A binder for this site on an actinomycete FAS1-like dehydratase domain-containing protein faced a mixed chemical problem. Much of the surface consisted of loops rich in charged side chains, especially arginine, while aromatic residues projected from neighboring helices. An antibody Fv had to accommodate both without burying polar groups that lacked partners.

Target: MSAPTSDVTGLGMTFGTFDEGRAWIGHRSEPRRAWFPIDRSMVLYYCSLVEDANPRYWEGEDCPPGLLMSLGFAPQWVPEYLARADMMFALSVPLPGHHIINASTTTEFERRPRVGDHVSIVEEVDSISEPKTTRVGTGVFITTVSTFSDQHGEVIGRNTNVLFRYDTADSEGAS

Starting Fv: VH: EVQLLESGGGLVQPGGSLRLSCAASGFTFSSYKMNWVRQAPGKGLEWVSSINYDGDFIYYADSVKGRFTISRDNSKNTLYLQMNSLRAEDTAVYYCAGSTRYGYMDVWGQGTTVTVSS VL: DIQMTQSPSSLSASVGDRVTITCRSSQRVSTNLNWYQQKPGKAPKLLIFVAKTLQSGVPSRFRGSGSETDFTLTISGLQPEDSATYYCQQHYDGPYTFGGGTKVEIK

Here is the predicted structure of the unmutated complex.
Amino acid sequence: MSAPTSDVTGLGMTFGTFDEGRAWIGHRSEPRRAWFPIDRSMVLYYCSLVEDANPRYWEGEDCPPGLLMSLGFAPQWVPEYLARADMMFALSVPLPGHHIINASTTTEFERRPRVGDHVSIVEEVDSISEPKTTRVGTGVFITTVSTFSDQHGEVIGRNTNVLFRYDTADSEGAS
Amino acid sequence: EVQLLESGGGLVQPGGSLRLSCAASGFTFSSYKMNWVRQAPGKGLEWVSSINYDGDFIYYADSVKGRFTISRDNSKNTLYLQMNSLRAEDTAVYYCAGSTRYGYMDVWGQGTTVTVSS
Amino acid sequence: DIQMTQSPSSLSASVGDRVTITCRSSQRVSTNLNWYQQKPGKAPKLLIFVAKTLQSGVPSRFRGSGSETDFTLTISGLQPEDSATYYCQQHYDGPYTFGGGTKVEIK
Repeated sequence: MSAPTSDVTGLGMTFGTFDEGRAWIGHRSEPRRAWFPIDRSMVLYYCSLVEDANPRYWEGEDCPPGLLMSLGFAPQWVPEYLARADMMFALSVPLPGHHIINASTTTEFERRPRVGDHVSIVEEVDSISEPKTTRVGTGVFITTVSTFSDQHGEVIGRNTNVLFRYDTADSEGAS
Repeated sequence: EVQLLESGGGLVQPGGSLRLSCAASGFTFSSYKMNWVRQAPGKGLEWVSSINYDGDFIYYADSVKGRFTISRDNSKNTLYLQMNSLRAEDTAVYYCAGSTRYGYMDVWGQGTTVTVSS
Repeated sequence: DIQMTQSPSSLSASVGDRVTITCRSSQRVSTNLNWYQQKPGKAPKLLIFVAKTLQSGVPSRFRGSGSETDFTLTISGLQPEDSATYYCQQHYDGPYTFGGGTKVEIK
């Protein structure tokens, strides 16, 4: 029996009605541990990739704040027996819209992440907009808040992300 | 076919030990948080313990804390409950149940019976 | 720990009746509230999750409502196969606690 709940390969998006999706407002995920603790190699490869020359990362124990967001995602591939449900909450909420685009992201920090932090993540659905038509299509904005905590349960930061889930007007012009 | 099958129940004396197993098939075991839920004869459901995907988050009911140990082996698709220092009030049907990261238990086993009596 | 109080503990009703079961948490649990149905000798079965969302295959006569601390399961047009015990469960914080159950019997 196939699962007809997603048209997008590899993402596992959940489809449903606006009313079904709105029931999720306020829902909080189970905590999950990032696959890896922040280690120095991870920081240096990230800084090399994004060309961040800041000595605090190359010569110290600080972690670029941007790396924190990357810790919320699984490795691109893992053996099947290690597969986990690491999908973003915004994709798991039943909503219309077969396409996604990230509309905005904002992170507020209590402290700078550091090498040695083994981050846990809790997500919460903050809001879901009324249907809107934009340049890319018609759909809804879903706002989620992710709380990143260290191995001691102390908050490192909070990310507020707005994703637009939409359908294109492929036979019609979408503004 | 999605399935959970508990085993290892039986009769044991107070103070004894017993190890329950729960074999999973038909779904991606490592993607599920696993739970033990028990039901004493004629009583309601009591949550016993939960373990996250790779064991990073483990929770116990106060009534079993220090005596029971939950564990999992994702390579064998198996959940375990080690029960030590058993008491008469631990007598129950023990269910294993799988829940998604969204917290609802949509996969249940049929249960295994543990009886603690002299 | 978050305590879950269900009311009533049991009820008896006729086929076709509207039945209401309540569940109150001792602390805020947002929408992290599930309802389970259990028939004698069987494992529990998920009915409703996220306080209001029906599990696939659950008849539309079941309805969940509420949020935060006060939740309700309503059965509109009670059927003979609805004779069972119903449990709420919070999963906002561990330990993930169940309510005491509500036994529904058909007259």

All structures and binding changes described here were computational predictions, and none was checked by experiment. The prefixes H: and L: mark the antibody's heavy and light chains, numbered sequentially, and target residues have no prefix. Each mutant was compared with the parent, the best design up to that point.

## Mutant 1: H:S31T, H:R101I, L:N32I

In the starting Fv, H:S31 contacted A83 and R84, and L:N32 hydrogen-bonded to H27 and R28. H:R101, in CDR-H3, formed a salt bridge with E123 and hydrogen bonds to the backbone of E30, A85 and M87. Replacing all three was computed to be highly unfavorable. No reliable bound arrangement emerged, so the loss could not be traced to any one substitution.

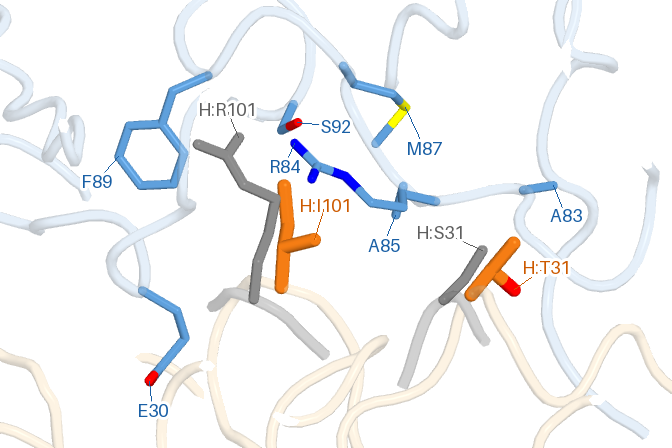
H:R101I and H:S31T are shown near E30, R84, A85 and M87, with old side chains gray, new ones orange and target residues blue. In every panel, a dashed line is a polar contact in that particular model; the text follows the consensus of the predictions, so the two can differ.

## Mutant 2: H:Y53D, H:D56S, H:Y102L

In CDR-H2, H:Y53 lay against R84 and H:D56 against R33. In CDR-H3, H:Y102 contacted W24, F89 and S92, hydrogen-bonding to the last. Predicted binding was improved, and this mutant became the parent.

H:D53 added a salt bridge to R84, and H:S56 still touched R33. H:L102 kept the tyrosine's packing partners without its bond to S92. Charge pairing and a suitable nonpolar fit may both have contributed.

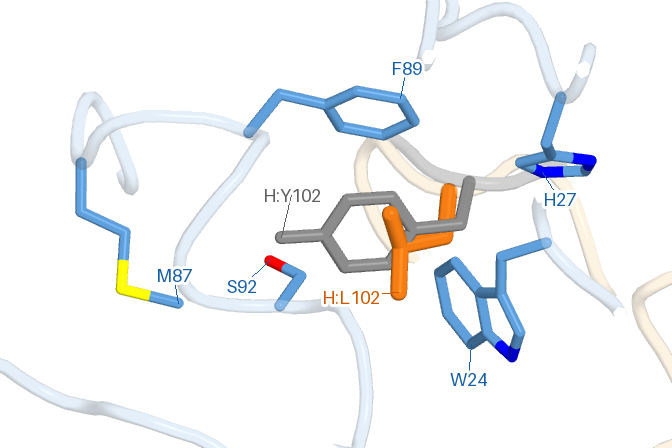
H:Y102L is shown among W24, H27, M87, F89 and S92.

## Mutant 3: L:S30T, L:T31V, L:D93E

L:S30 hydrogen-bonded to the G26 backbone, L:T31 did so to H27, and L:D93 paired with R28. The substitutions were predicted to strengthen binding, and all were carried forward.

L:T30 kept its hydrogen bond and added packing on G26. L:V31, shaped like threonine but lacking the hydroxyl, rested against H27, while L:E93 had no lasting partner. Closer nonpolar contact apparently outweighed the lost polar interactions.

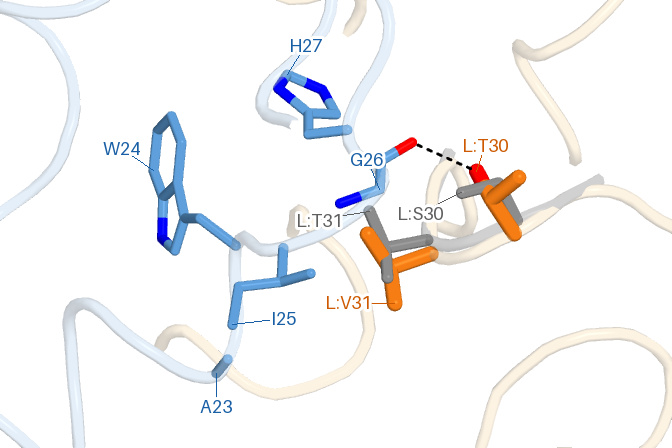
L:T31V and L:S30T are shown beside W24, G26 and H27.

## Mutant 4: H:D54Y, H:L102G, L:V50A

H:D54 formed a salt bridge with R84. H:L102 and L:V50 both touched W24 and H27, and the leucine also reached F89 and S92. Predicted binding was sharply reduced, so the parent was retained.

H:Y54 spread over R32, R33 and R84 but could not pair charges. Glycine kept only a backbone hydrogen bond to H27, and alanine reached only W24. Uncovering the aromatic patch was probably costly, as the missing salt bridge may also have been.

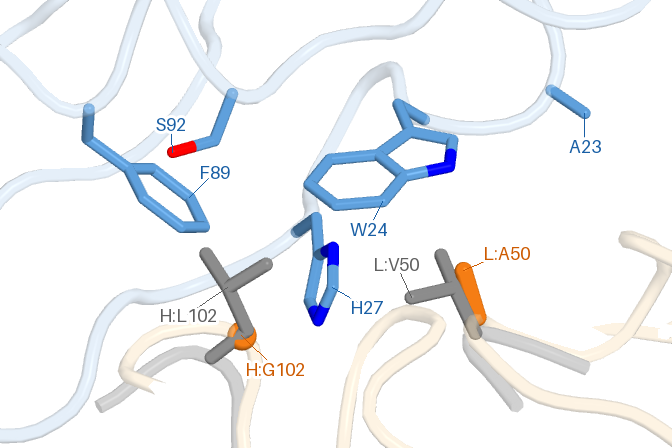
H:L102G and L:V50A are shown near W24, H27, F89 and S92.

## Mutant 5: H:R101L, L:Y92F

H:R101 bridged to E123 and bonded to the target backbone, but also lay near the like-charged R32. L:Y92 packed against R28 and hydrogen-bonded to it. Predicted binding was essentially unchanged, and the parent stayed.

H:L101 touched only A85, while L:F92 kept the packing and a backbone bond to R28. The arginine's polar network thus seemed dispensable, perhaps because repulsion and the cost of shedding water offset its benefits.

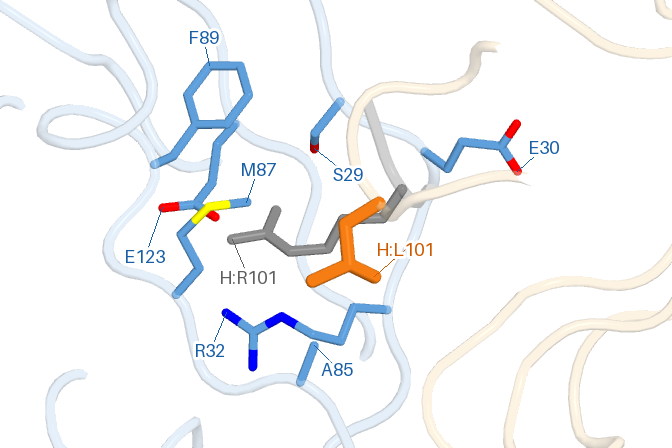
H:R101L is shown with E30, R32, A85, M87 and E123.

## Mutant 6: H:F57H, L:V50E

H:F57 covered P31, R32, R33 and S120, and L:V50 sat against W24 and H27. These substitutions were predicted to weaken binding greatly and were discarded.

H:H57 hydrogen-bonded to S120 but lost R32 and R33. L:E50 kept the valine's neighbors and bonded to H27, while CDR-H3 lost contacts with H27 and E30. The new hydrogen bonds probably could not repay the reduced packing and a carboxylate placed beside tryptophan.

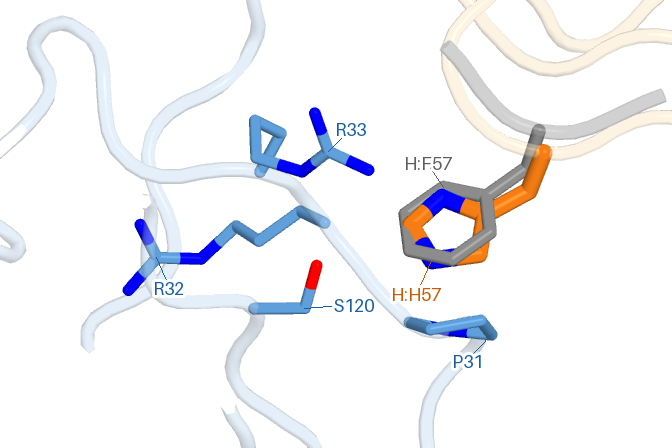
H:F57H is shown against P31, R32, R33 and S120.

## Mutant 7: H:L102H, L:T30S

H:L102 contacted W24, H27, F89 and S92, and L:T30 both touched and hydrogen-bonded to G26. The pair was computed to be roughly neutral, leaving the parent in place.

H:H102 preserved the packing and formed hydrogen bonds to H27 and S92, while L:S30 kept only its bond to G26. Position H:102 appeared to tolerate polarity when the side chain still filled the space.

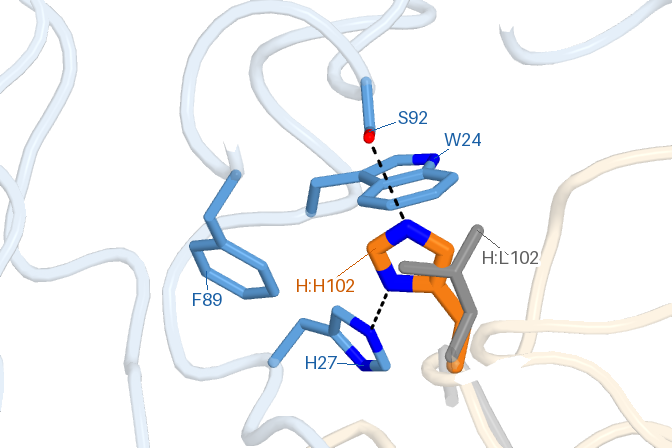
H:L102H is shown among W24, H27, F89 and S92.

## Mutant 8: H:D53Y, L:T30S, L:H91N

H:D53 packed and paired with R84, L:T30 contacted G26, and L:H91 hydrogen-bonded to E30. There was little change in predicted binding, and the parent was kept.

H:Y53 still lay against R84, L:S30 retained its hydrogen bond, and L:N91 only grazed E30. Neither the H:53 salt bridge nor the L:30 methyl group looked essential, which cautioned against crediting either for the earlier gains.

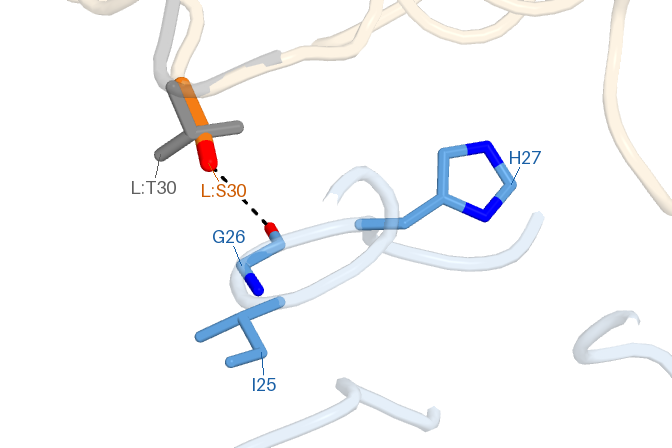
L:T30S is shown beside I25, G26 and H27.

## Mutant 9: H:R101P, L:P95K

H:R101 still held its polar network next to R32, whereas L:P95, in CDR-L3, had no persistent target contact. This combination was predicted to boost binding and became the new parent.

H:P101 settled against A85 and M87, and the adjacent H:L102 now reached M87 too. Proline may have stiffened the loop in a useful shape, something leucine could not do in mutant 5. L:K95 also stayed clear of the target, although an indirect contribution remained possible.

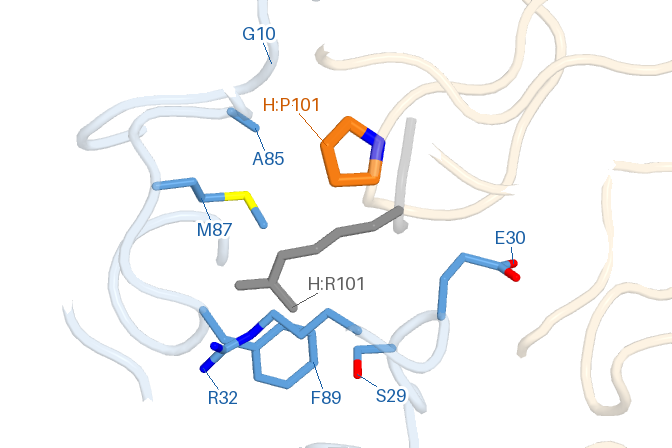
H:R101P is shown near E30, R32, A85 and M87.

## Mutant 10: H:S30V, L:V31H, L:T53E

H:S30 hydrogen-bonded to the backbone of Y81 and A83, L:V31 rested on W24 and H27, and L:T53 bonded to W24. Predicted binding fell steeply, and the mutant was dropped.

The complex could not be modeled with confidence. Removing the hydroxyls or crowding W24 might have been responsible, but there were no contacts by which to judge.

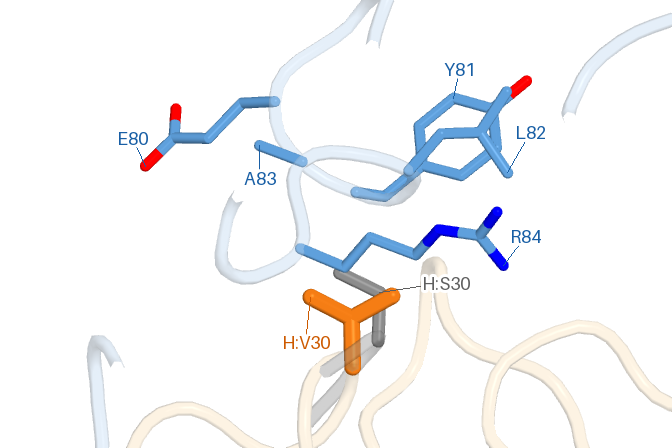
H:S30V is shown near Y81, L82, A83 and R84.

## Mutant 11: H:S30N, H:D54V, H:L102I

H:S30 contacted Y81, L82 and A83, H:D54 paired with R84, and H:L102 spanned W24, H27, M87, F89 and S92. The set was computed to be unfavorable and was not adopted.

H:N30 preserved the backbone hydrogen bonds, but H:V54 offered R84 only packing. H:I102 packed on W24 alone, and H:P101 lost A85 and M87. Isoleucine branches closer to the backbone than leucine and may have fitted poorly, though the lost charge pair was an equally plausible cause.

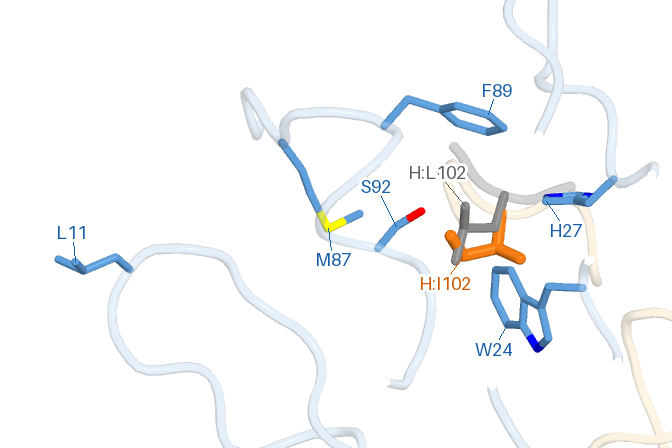
H:L102I is shown with W24, H27, M87, F89 and S92.

## Mutant 12: H:P101L, L:V31G

H:P101 lay against A85 and M87, and L:V31 against W24 and H27. The substitutions were predicted to diminish binding, so the parent stood.

H:L101 touched R32 and A85 and regained a backbone bond to E30, but lost M87. L:G31 merely brushed A23 and I25. Both changes plausibly loosened the interface by giving up packing and adding flexibility.

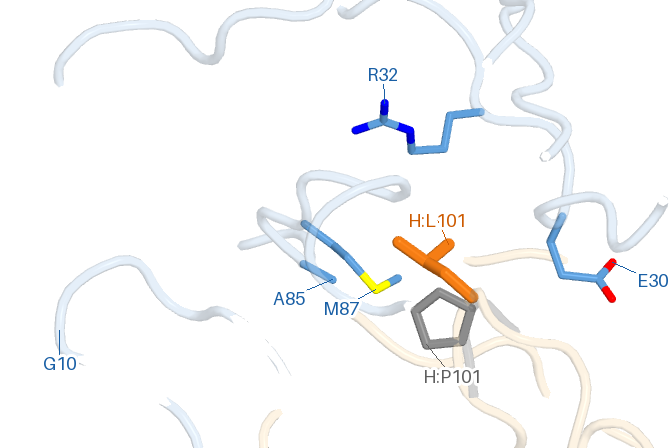
H:P101L is shown near E30, R32, A85 and M87.

## Mutant 13: H:D53Q, L:N32D

H:D53 engaged R84, while L:N32 packed on R28 and bonded to its backbone. Predicted binding was reduced, and neither substitution was kept.

H:Q53 scarcely reached R84. L:D32 kept the backbone bond and contacted H27, yet formed no salt bridge with R28, and H:P101 lost its packing. Unlike tyrosine at H:53, glutamine seemed to offer little in place of the charge.

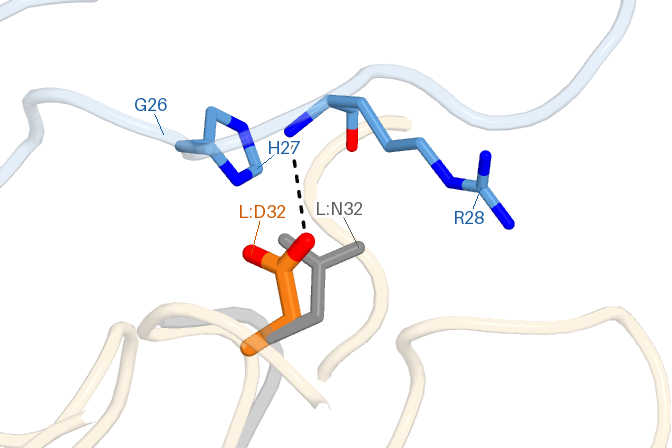
L:N32D is shown beside G26, H27 and R28.

## Mutant 14: H:D53S, L:V31L

The parent again used H:D53 to hold R84 and L:V31 to cover W24 and H27. This pair was computed to be strongly unfavorable and was rejected.

H:S53 made only marginal contact with R84. L:L31 extended to G26, while H:L102 lost its backbone bond to H27. The larger side chain may have disturbed neighboring CDR-H3, compounding the loss at R84.

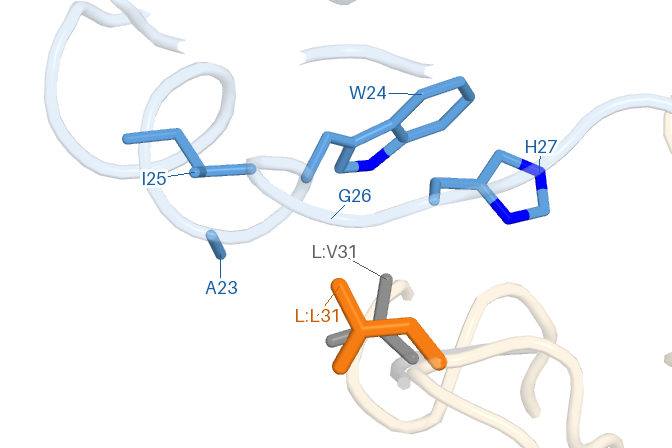
L:V31L is shown against W24, G26 and H27.

## What the predictions favored

Mutant 9 was the best design, with a confidently modeled interface and predicted binding far better than at the start. It carried H:Y53D, H:D56S, H:R101P, H:Y102L, L:S30T, L:T31V, L:D93E and L:P95K.

Final Fv: VH: EVQLLESGGGLVQPGGSLRLSCAASGFTFSSYKMNWVRQAPGKGLEWVSSINDDGSFIYYADSVKGRFTISRDNSKNTLYLQMNSLRAEDTAVYYCAGSTPLGYMDVWGQGTTVTVSS VL: DIQMTQSPSSLSASVGDRVTITCRSSQRVTVNLNWYQQKPGKAPKLLIFVAKTLQSGVPSRFRGSGSETDFTLTISGLQPEDSATYYCQQHYEGKYTFGGGTKVEIK

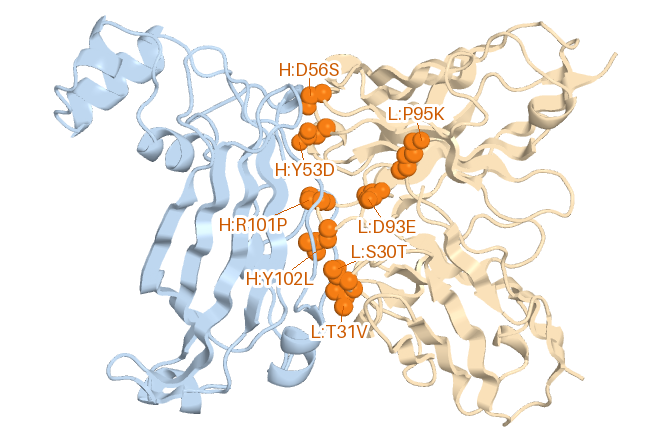
The final complex is shown with the target pale blue, the binder pale orange and side chains that differ from the start as orange spheres.

Because substitutions always came in groups, the preferences at single positions remained inferences. The predictions favored well-fitted packing around W24, H27, M87 and F89: leucine at H:102, where histidine was also tolerated, proline at H:101, and valine at L:31 and L:50. On the arginine-rich loops, they favored phenylalanine at H:57 over P31, R32 and R33, and aspartate at H:54 facing R84. H:53 needed to stay in contact with R84, as aspartate or tyrosine did. Small hydroxyl residues at H:30 and L:30 bonded to the target backbone, and H:K33 paired with E30.

The changes to avoid were those found in mutants with weaker predicted binding: glycine or isoleucine at H:102, shrinking or enlarging L:31, acidic residues beside W24, and loss of charge at H:54. Extra hydrogen bonds did not appear to make up for lost fit.